The target is a pyridoxamine 5'-phosphate oxidase N-terminal domain-containing protein from Chloroflexota.

Target sequence: MPAPITADVEAFVRQPHVAALATVRPDGRPHVTPVWYDFDGREFTVATFRNTQKLKNLSHKGFATLCIFTHNSPYRNVIVESTARVGSPLDNVWRERVAIRYLGEHAGRVYVQETAGWDWIAIHIRPLRWTSTGFSDG

Starting nanobody, numbered sequentially rather than by an antibody scheme: EVKLVESGGGLVQPGGSLRLSCAASGFTISNYAMGWYRQTPGKQRDLVADINEYGSTYYGDSVKGRFTISRDNTKNTVYLQMNSLKPEDTAVYYCAALNEYIPPAVYWGQGTQVTVSS

The two are predicted to dock like this:
Amino acid sequence: MPAPITADVEAFVRQPHVAALATVRPDGRPHVTPVWYDFDGREFTVATFRNTQKLKNLSHKGFATLCIFTHNSPYRNVIVESTARVGSPLDNVWRERVAIRYLGEHAGRVYVQETAGWDWIAIHIRPLRWTSTGFSDG
Amino acid sequence: EVKLVESGGGLVQPGGSLRLSCAASGFTISNYAMGWYRQTPGKQRDLVADINEYGSTYYGDSVKGRFTISRDNTKNTVYLQMNSLKPEDTAVYYCAALNEYIPPAVYWGQGTQVTVSS
């Protein structure tokens, strides 16, 4: 087990950062897309669509890495090497809470309404190894 | 301005064929997943078929083997070839474009009516 994460690292990842999600294509080539996420203290959850490359990659090989970082000073990053599994369809309660976190209440609710007709599927990402830079020990 | 315009709908007898087209303007479809959905009055939209930006296709169970989705990125157009049509295929058919960047965006067309009637 890597060292436990500090309170500062946990507080950072619980903020609504845009993360880069890396997955592996069936032919071994890397694939990276920006994602929104939620972290419940144990797992990250990412919403995606049925016919996406990231979902196909994870159905083939269940490993993913999240990179969560700041765009501006002070520069901080957290890299989470993980296993990932394709989960159940996401309900609108989860989607609304997350959209409001990123967009605010009005824009978040509008976004969920405008995208409700699409098949939203959870990706559950379980951390294996945490690496952080730019926090108090670094 | 982003627009998706469906065409090719109409009235057809059971067993017949139709080809739907969806022309996109205001964006290029090359980086989008494109799909066809259908809706009958009082029901939710059902996925008929989609095709991602890499060309992988997916079909709903009720249309698999009968319908074919394709894309022509040079014409900024997606197609749905509908063969062996059944009365159950009667619906308004919508074209959709999906971008899973942040925030993910979904664009919808206005729909085209397909009626399969004996």
């Amino acid at each position: 087990m890597p060292a436990p994460i500090t309170a500062d690292v946990e507080a950072f990842v619980r903020q609504p950062h845009v993360a880069a999600l890396a997955t592996v294509r069936p032919d071994g080539r890397p694939h990276v897309t920006p994602v929104w996420y939620d972290f419940d203290g144990r797992e990250f959850t990412v919403a995606t669509f049925r016919n996406t490359q990231k979902l196909k990659n994870l159905s083939h090989k269940g490993f993913a890495t999240l990179c969560i970082f700041t765009h501006n000073s002070p520069y901080r990053n957290v890299i989470v090497e993980s296993t990932a599994r394709v989960g159940s369809p996401l309900d609108n309660v989860w989607r609304e809470r997350v959209a409001i976190r990123y967009l605010g209440e009005h824009a978040g609710r509008v976004y969920v309404q405008e995208t409700a007709g699409w098949d939203w599927i959870a990706i559950h990402i379980r951390p294996l190894r945490w690496t952080s830079t730019g926090f108090s020990d670094g | 301005e982003v627009k998706l315009v469906e065409s090719g709908g109409g009235l057809v007898q059971p067993g017949g064929s139709l080809r739907l087209s969806c022309a996109a303007s205001g964006f290029t479809i090359s980086n989008y997943a494109m799909g066809w959905y259908r809706q009958t009055p009082g029901k939710q939209r059902d996925l008929v078929a989609d095709i991602n930006e890499y060309g992988s296709t997916y079909y709903g169970d009720s249309v698999k083997g009968r319908f074919t989705i394709s894309r022509d990125n040079t014409k900024n157009t997606v197609y749905l070839q509908m063969n062996s049509l059944k009365p159950e295929d009667t619906a308004v058919y919508y074209c959709a474009a999906l971008n899973e960047y942040i925030p993910p965006a979904v664009y919808w067309g206005q729909g085209t009516q397909v009626t399969v009637s004996s």

All structures and binding outcomes described here are computed predictions, and none has been measured experimentally.

The first variant combines P103I, A105P and V106N in the binder's CDR3, and predicted binding is reduced. Originally, Pro103 rests on target Trp36 and Val106 on target Trp118, while Ala105 has no consistent partner. The mutant cannot be placed reliably on the target, so its contacts are unknown. Moving a proline may reshape the loop, but no single mutation can be blamed.

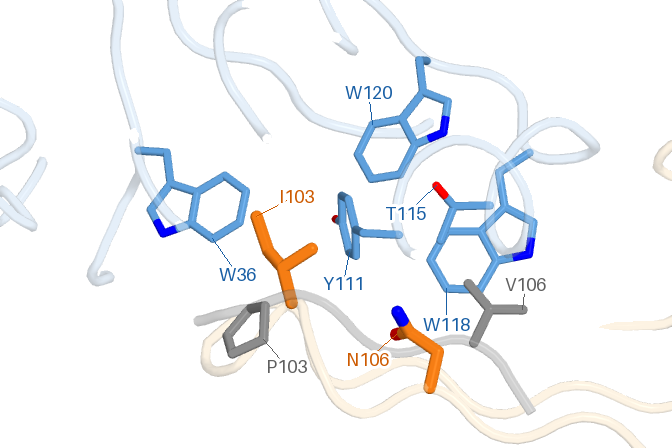
V106N and P103I near target Trp36, Tyr111 and Trp118, with old side chains in gray, new ones in orange and target residues in blue. Dashes in these pictures mark polar contacts in a single prediction; the text counts only contacts that most of the models share.

L98I, also in CDR3, leaves predicted binding essentially unchanged. Leu98 lies against target Phe49 and Trp118, whereas the isoleucine only grazes Phe49, Asn51 and Thr52. The binder shifts, gaining hydrogen bonds to target Gln53 and Lys54 but losing one to Asn51. These changes may offset one another, and the starting design remains the current lead.

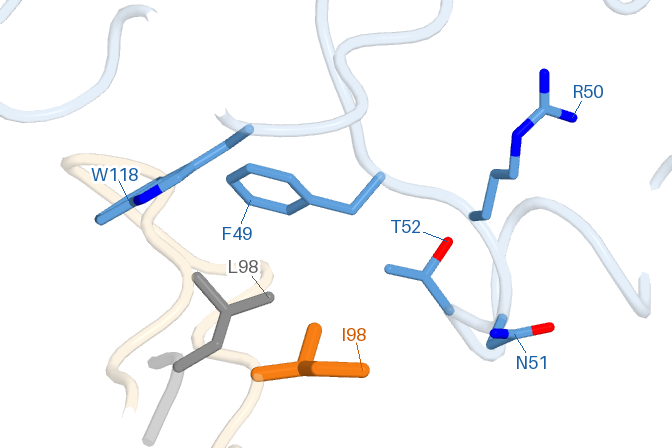
L98I with target Phe49, Asn51, Thr52 and Trp118.

Pairing A33S in CDR1 with V106Y in CDR3 is predicted to boost binding. Ser33 meets target Phe49, where alanine had no stable contact, and Tyr106 exchanges the valine's contact with target Trp118 for the helical residues Tyr111, Glu114 and Thr115. Binder Trp108 also gains a hydrogen bond to the backbone of that glutamate. The broad tyrosine ring plausibly suits the helix surface, although either mutation could contribute. Both are carried forward.

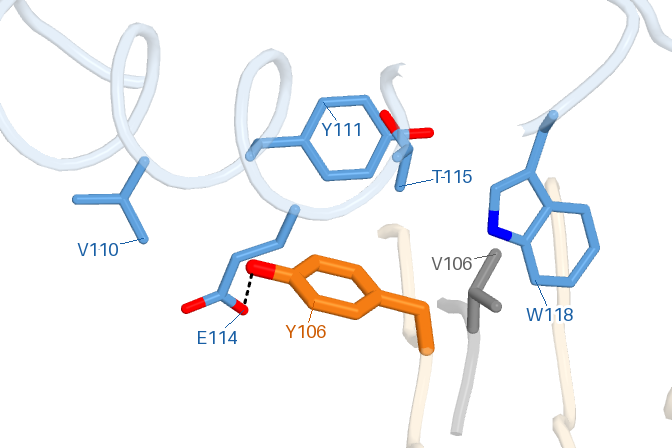
V106Y with target Tyr111, Glu114, Thr115 and Trp118.

With Y58E in CDR2 and A97D in CDR3, the modelled interface deteriorates. Tyr58 covers target Arg50 and Asn51, but glutamate retains only Asn51 and forms no salt bridge with the arginine. Asp97 loses the alanine's faint contact with target Trp118. Either the missing ring or a charge at the base of CDR3 could be responsible.

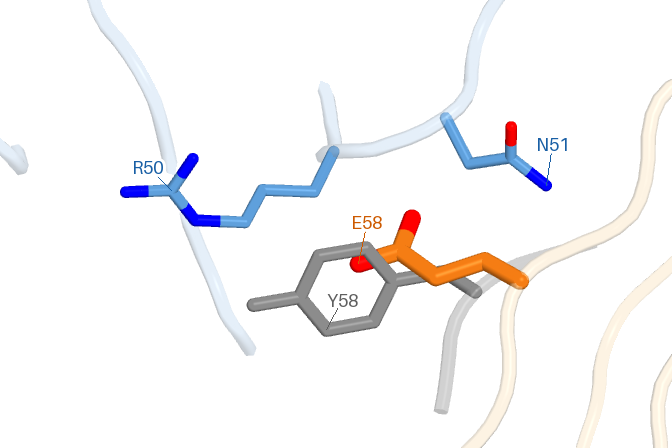
Y58E beside target Arg50 and Asn51.

The predicted effect of Y54V in CDR2 together with P104F in CDR3 is negative. Tyr54 spans target Arg25, His31 and Gln53, while the shorter valine scarcely reaches Gln53. Phe104 keeps the proline's contact with target Trp36 but gives up Tyr111. Both sites lose partners, so their shares of the cost cannot be separated.

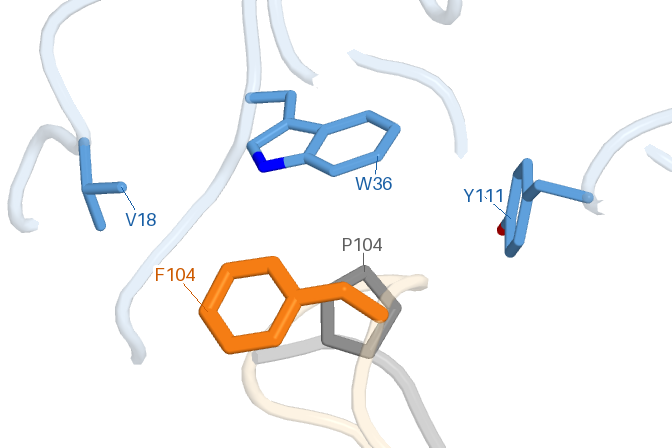
P104F with target Val18, Trp36 and Tyr111.

S56E alone, in CDR2, is predicted to diminish binding. Ser56 makes a backbone hydrogen bond with target Asn51 and lies against target Lys56. Glutamate might be expected to pair with that lysine, yet it finds no lasting partner, and the binder moves. The compact serine probably allows a close approach to the target's Asn51 loop.

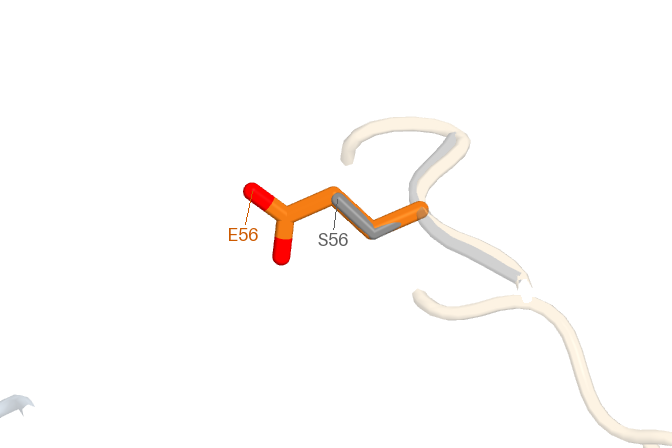
S56E, with the previous binder superimposed on the new pose.

When I102P and Y106P are introduced into CDR3, predicted binding stays about the same. Pro102 keeps the isoleucine's contacts with target Val18, Pro34 and Trp36 and adds Val35. Pro106 leaves the target helix for Trp118. Small nonpolar rings appear acceptable on these hydrophobic surfaces, at least in combination, but neither mutation is retained.

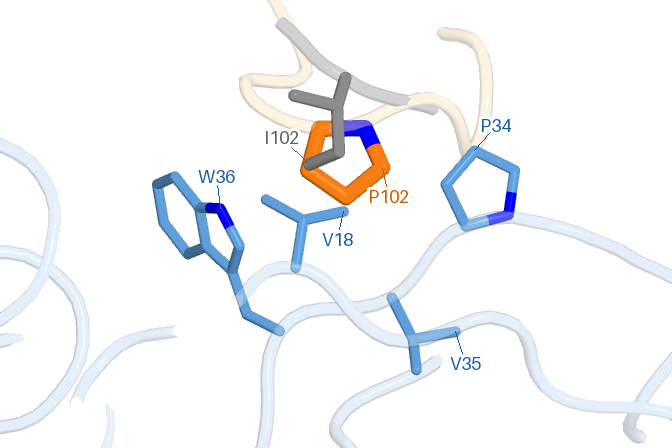
I102P with target Val18, Pro34, Val35 and Trp36.

The CDR3 mutation E100F has a negative predicted effect. Glu100 forms a salt bridge with target Lys54 and a hydrogen bond with Thr48, while lying against Thr48, Phe49 and Thr52. Phenylalanine preserves that packing and even reaches target Trp120, but it can make neither polar bond. Added hydrophobic contact seems a poor substitute for them.

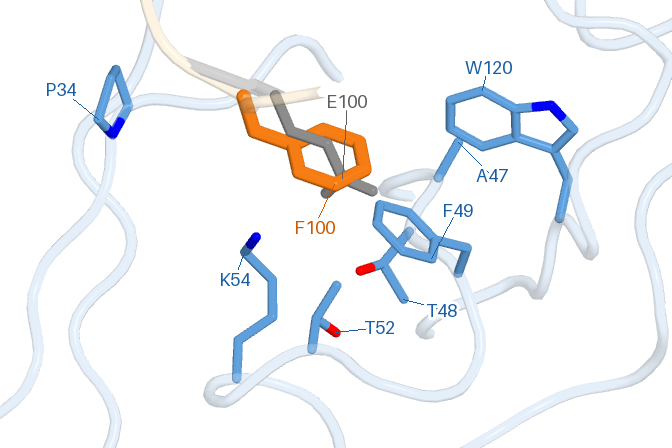
E100F among target Thr48, Phe49, Thr52, Lys54 and Trp120.

A variant carrying L98N and Y106F has a roughly neutral predicted effect. Asn98 keeps target Phe49 but loses Trp118 and Trp120, while Phe106 moves from the target helix to Phe49, Trp118 and Asp119. In the altered pose, the phenylalanine may cover some of the aromatic surface that leucine vacates. The current lead stands.

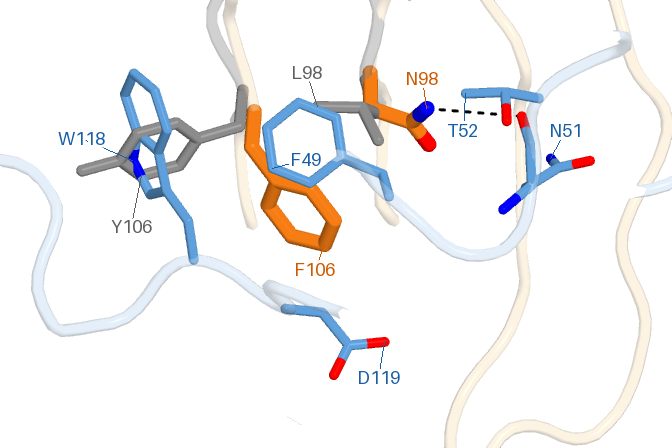
Y106F and L98N near target Phe49, Trp118 and Asp119, with the previous binder superimposed on the new pose.

L98I is next made in the presence of Ser33 and Tyr106, and the modelled interface improves. Isoleucine touches the same target residues as leucine, namely Phe49, Trp118 and Trp120, and binder Tyr106 now reaches Trp118 as well. Branching nearer the backbone may fit this aromatic cluster more closely. Because the same mutation is neutral in the starting design, its value evidently depends on the surrounding sequence. It joins the current lead.

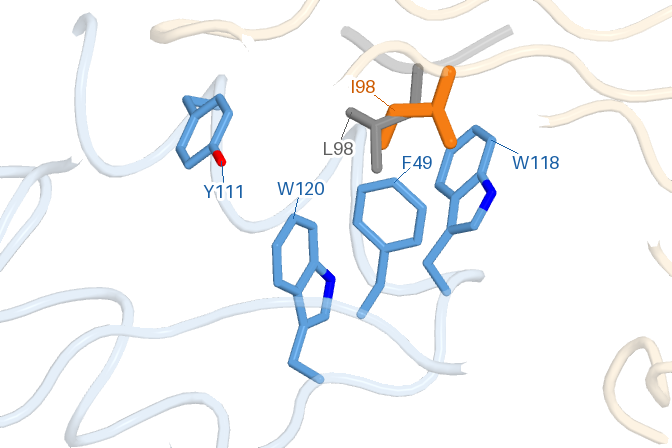
L98I with target Phe49, Tyr111, Trp118 and Trp120.

Together, S33W, P104V and Y106H are predicted to diminish binding sharply. Local contacts explain little of this. Trp33 keeps target Phe49 and adds a hydrogen bond to the Arg50 backbone, Val104 adds target Trp36 to Tyr111, and His106 preserves the tyrosine's hydrogen bond to target Glu114. Elsewhere, binder Ile98 loses target Trp120 and binder Glu100 loses target Phe49, which suggests disturbed packing on the aromatic cluster.

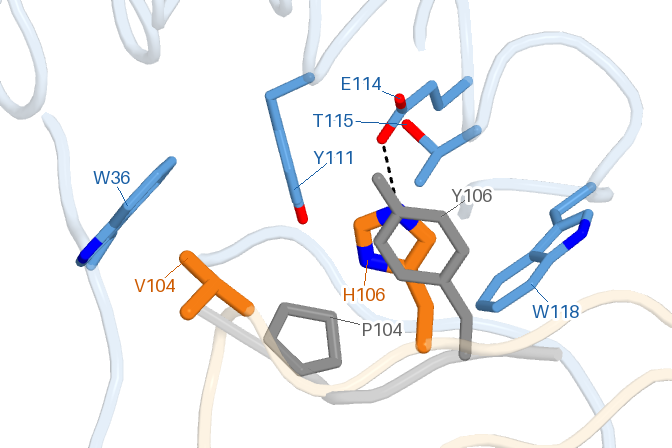
Y106H and P104V with target Trp36, Tyr111, Glu114 and Trp118.

With the single CDR3 mutation P103E, predicted binding is reduced. Both side chains rest on target Trp36, but binder Tyr106 loses its hydrogen bond to target Glu114, and binder Tyr54 parts from target His31. A carboxylate is probably a poorer partner for the indole face, and proline may also help to hold the loop's shape.

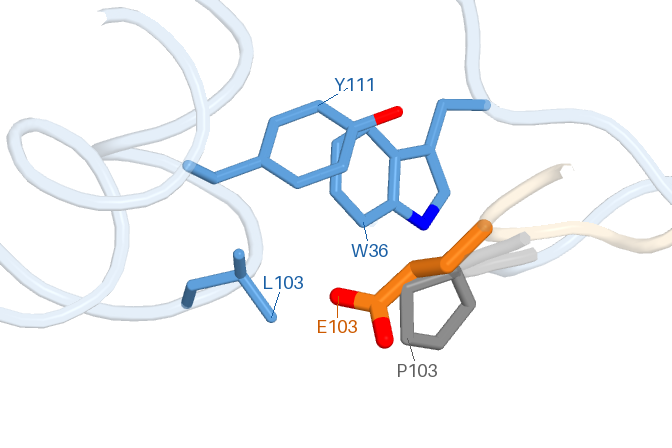
P103E with target Trp36, Leu103 and Tyr111.

On introducing A97W at the base of CDR3, the modelled interface deteriorates. Alanine brushes target Trp118, whereas tryptophan makes no persistent contact despite its size. Its neighbour Ile98 loses target Trp118 and Trp120, so the bulk probably acts indirectly, by rearranging the loop.

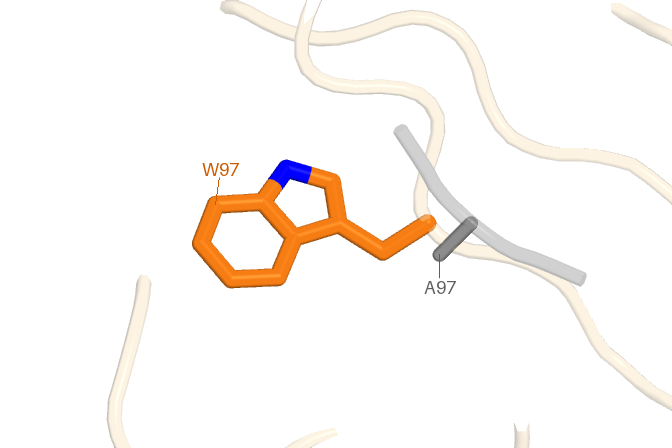
A97W in the binder's CDR3.

Combining T57I in CDR2 with I98Y and A105K in CDR3 gives a negative predicted effect. Binder position 57 remains marginal to target Asn51, and position 105 still has no regular partner. Tyr98 keeps the isoleucine's aromatic contacts and adds a hydrogen bond to target Tyr111. However, binder Glu100 and Pro103 lose target Phe49 and Trp36, respectively. Crowding by the larger ring is possible, though this variant does not isolate it.

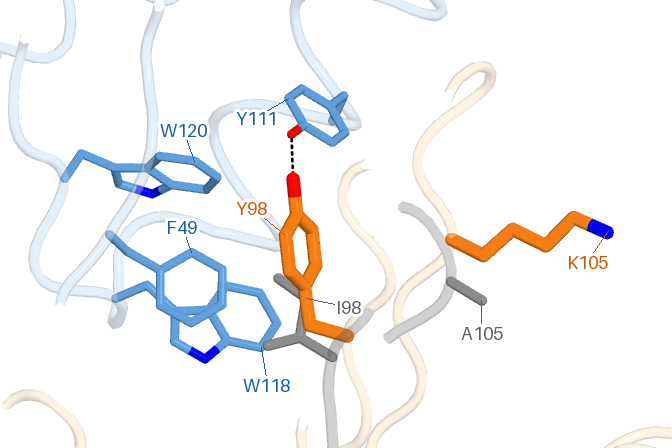
I98Y and A105K with target Phe49, Tyr111, Trp118 and Trp120.

For S56G with A97R, predicted binding is greatly reduced. Gly56 loses the serine's hold on target Asn51 and Lys56, and Arg97 lacks even the alanine's light contact with target Trp118. The binder repositions, and its Asp50 separates from target Asn51. Other replacements at each position are unfavorable on their own, so both mutations may contribute.

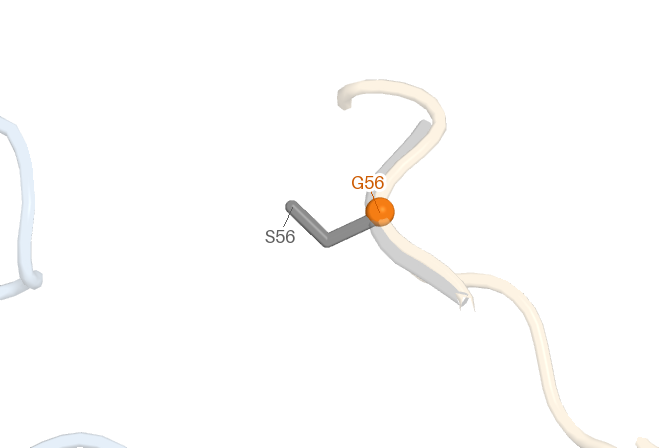
S56G, with the previous binder superimposed on the new pose.

With T28S in CDR1 and N99S and P104G in CDR3, predicted binding is improved. The mutated residues offer no direct explanation: position 28 remains unengaged, position 99 still only skims target Phe49, and Gly104 replaces the proline's packing on target Tyr111 with slight contacts to Trp36 and Tyr111. Elsewhere, binder Tyr37 settles on target Gly117 and Trp118, and binder Asp50 trades target Asn51 for a salt bridge with Arg50. Glycine's flexibility may permit this adjustment, but the credit belongs to the set, and all three enter the current lead.

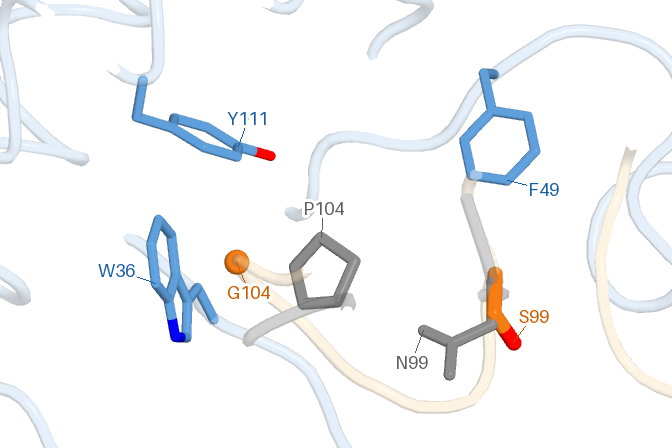
P104G and N99S near target Trp36, Phe49 and Tyr111, with the previous binder superimposed on the new pose.

I98F is predicted to diminish binding. Phenylalanine retains the isoleucine's contacts with target Phe49 and Trp118 but loses Trp120, and the salt bridge from binder Asp50 to target Arg50 gives way to hydrogen bonding with Asn51. A rigid ring seems to fit this cluster less well than a branched aliphatic chain.

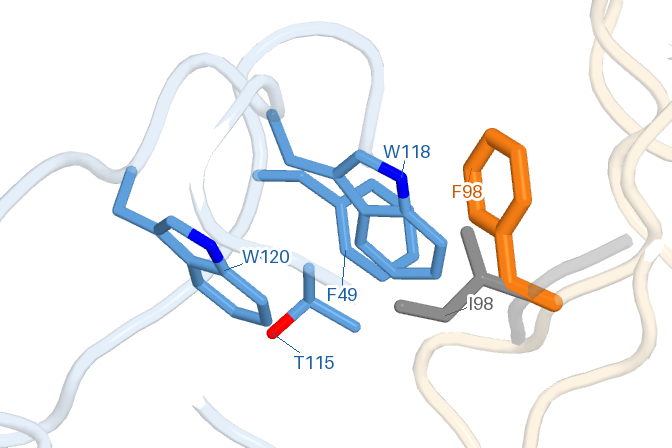
I98F with target Phe49, Thr115, Trp118 and Trp120.

When Y58I is paired with Y106R, the modelled interface deteriorates markedly. Ile58 keeps target Arg50 and adds Asn51. Arg106 gains target Trp118 and a salt bridge with Glu114, but loses Tyr111. Binder Asp50 also loses its salt bridge with target Arg50. The new charge pair apparently cannot compensate for removing the two tyrosines, whose separate costs are unknown.

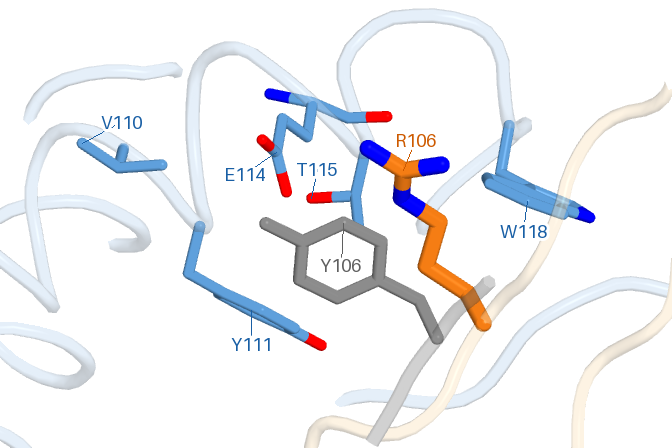
Y106R with target Tyr111, Glu114, Thr115 and Trp118.

The best design overall carries T28S, A33S, L98I, N99S, P104G and V106Y. Its interface is modelled with confidence, and its predicted binding is greatly improved over the start.

Final sequence: EVKLVESGGGLVQPGGSLRLSCAASGFSISNYSMGWYRQTPGKQRDLVADINEYGSTYYGDSVKGRFTISRDNTKNTVYLQMNSLKPEDTAVYYCAAISEYIPGAYYWGQGTQVTVSS

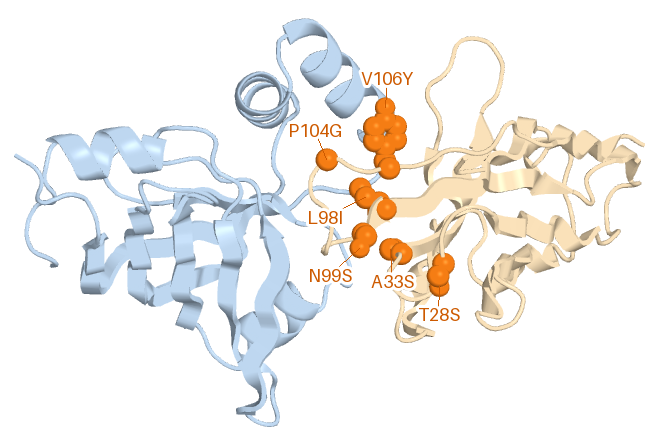
The final complex, with the target in pale blue, the binder in pale orange and side chains that differ from the start as orange spheres.

Against this target, the predictions favor a CDR3 that combines fitted hydrophobic packing with a polar anchor. Single mutations support isoleucine at binder position 98, against target Phe49, Trp118 and Trp120; glutamate at 100, paired with target Lys54; and proline at 103, on target Trp36. Tyrosine at 106, lying along the target helix, and glycine at 104 are favored only as parts of combinations, and proline or phenylalanine at 106 is tolerated alongside a second mutation.

Around this core, the favored CDR2 places Asp50 and Tyr58 on target Arg50, Asn52 on target Asn51, and Tyr54 on target Gln53, while CDR3 Tyr101 bonds to target His31. The framework also contributes, with Tyr37 and Trp108 on target Trp118 and Arg45 paired with target Glu114.

The predictions disfavor bulky or charged replacements for binder Ala97, aromatic rings at 98 and 100, glutamate at 103, and replacement of Ser56. Variants that remove binder Tyr54 or Tyr58, or put histidine or arginine at 106, also fare poorly, although those mutations are never isolated. An added contact is best judged by what the rest of the modelled interface gives up to make it.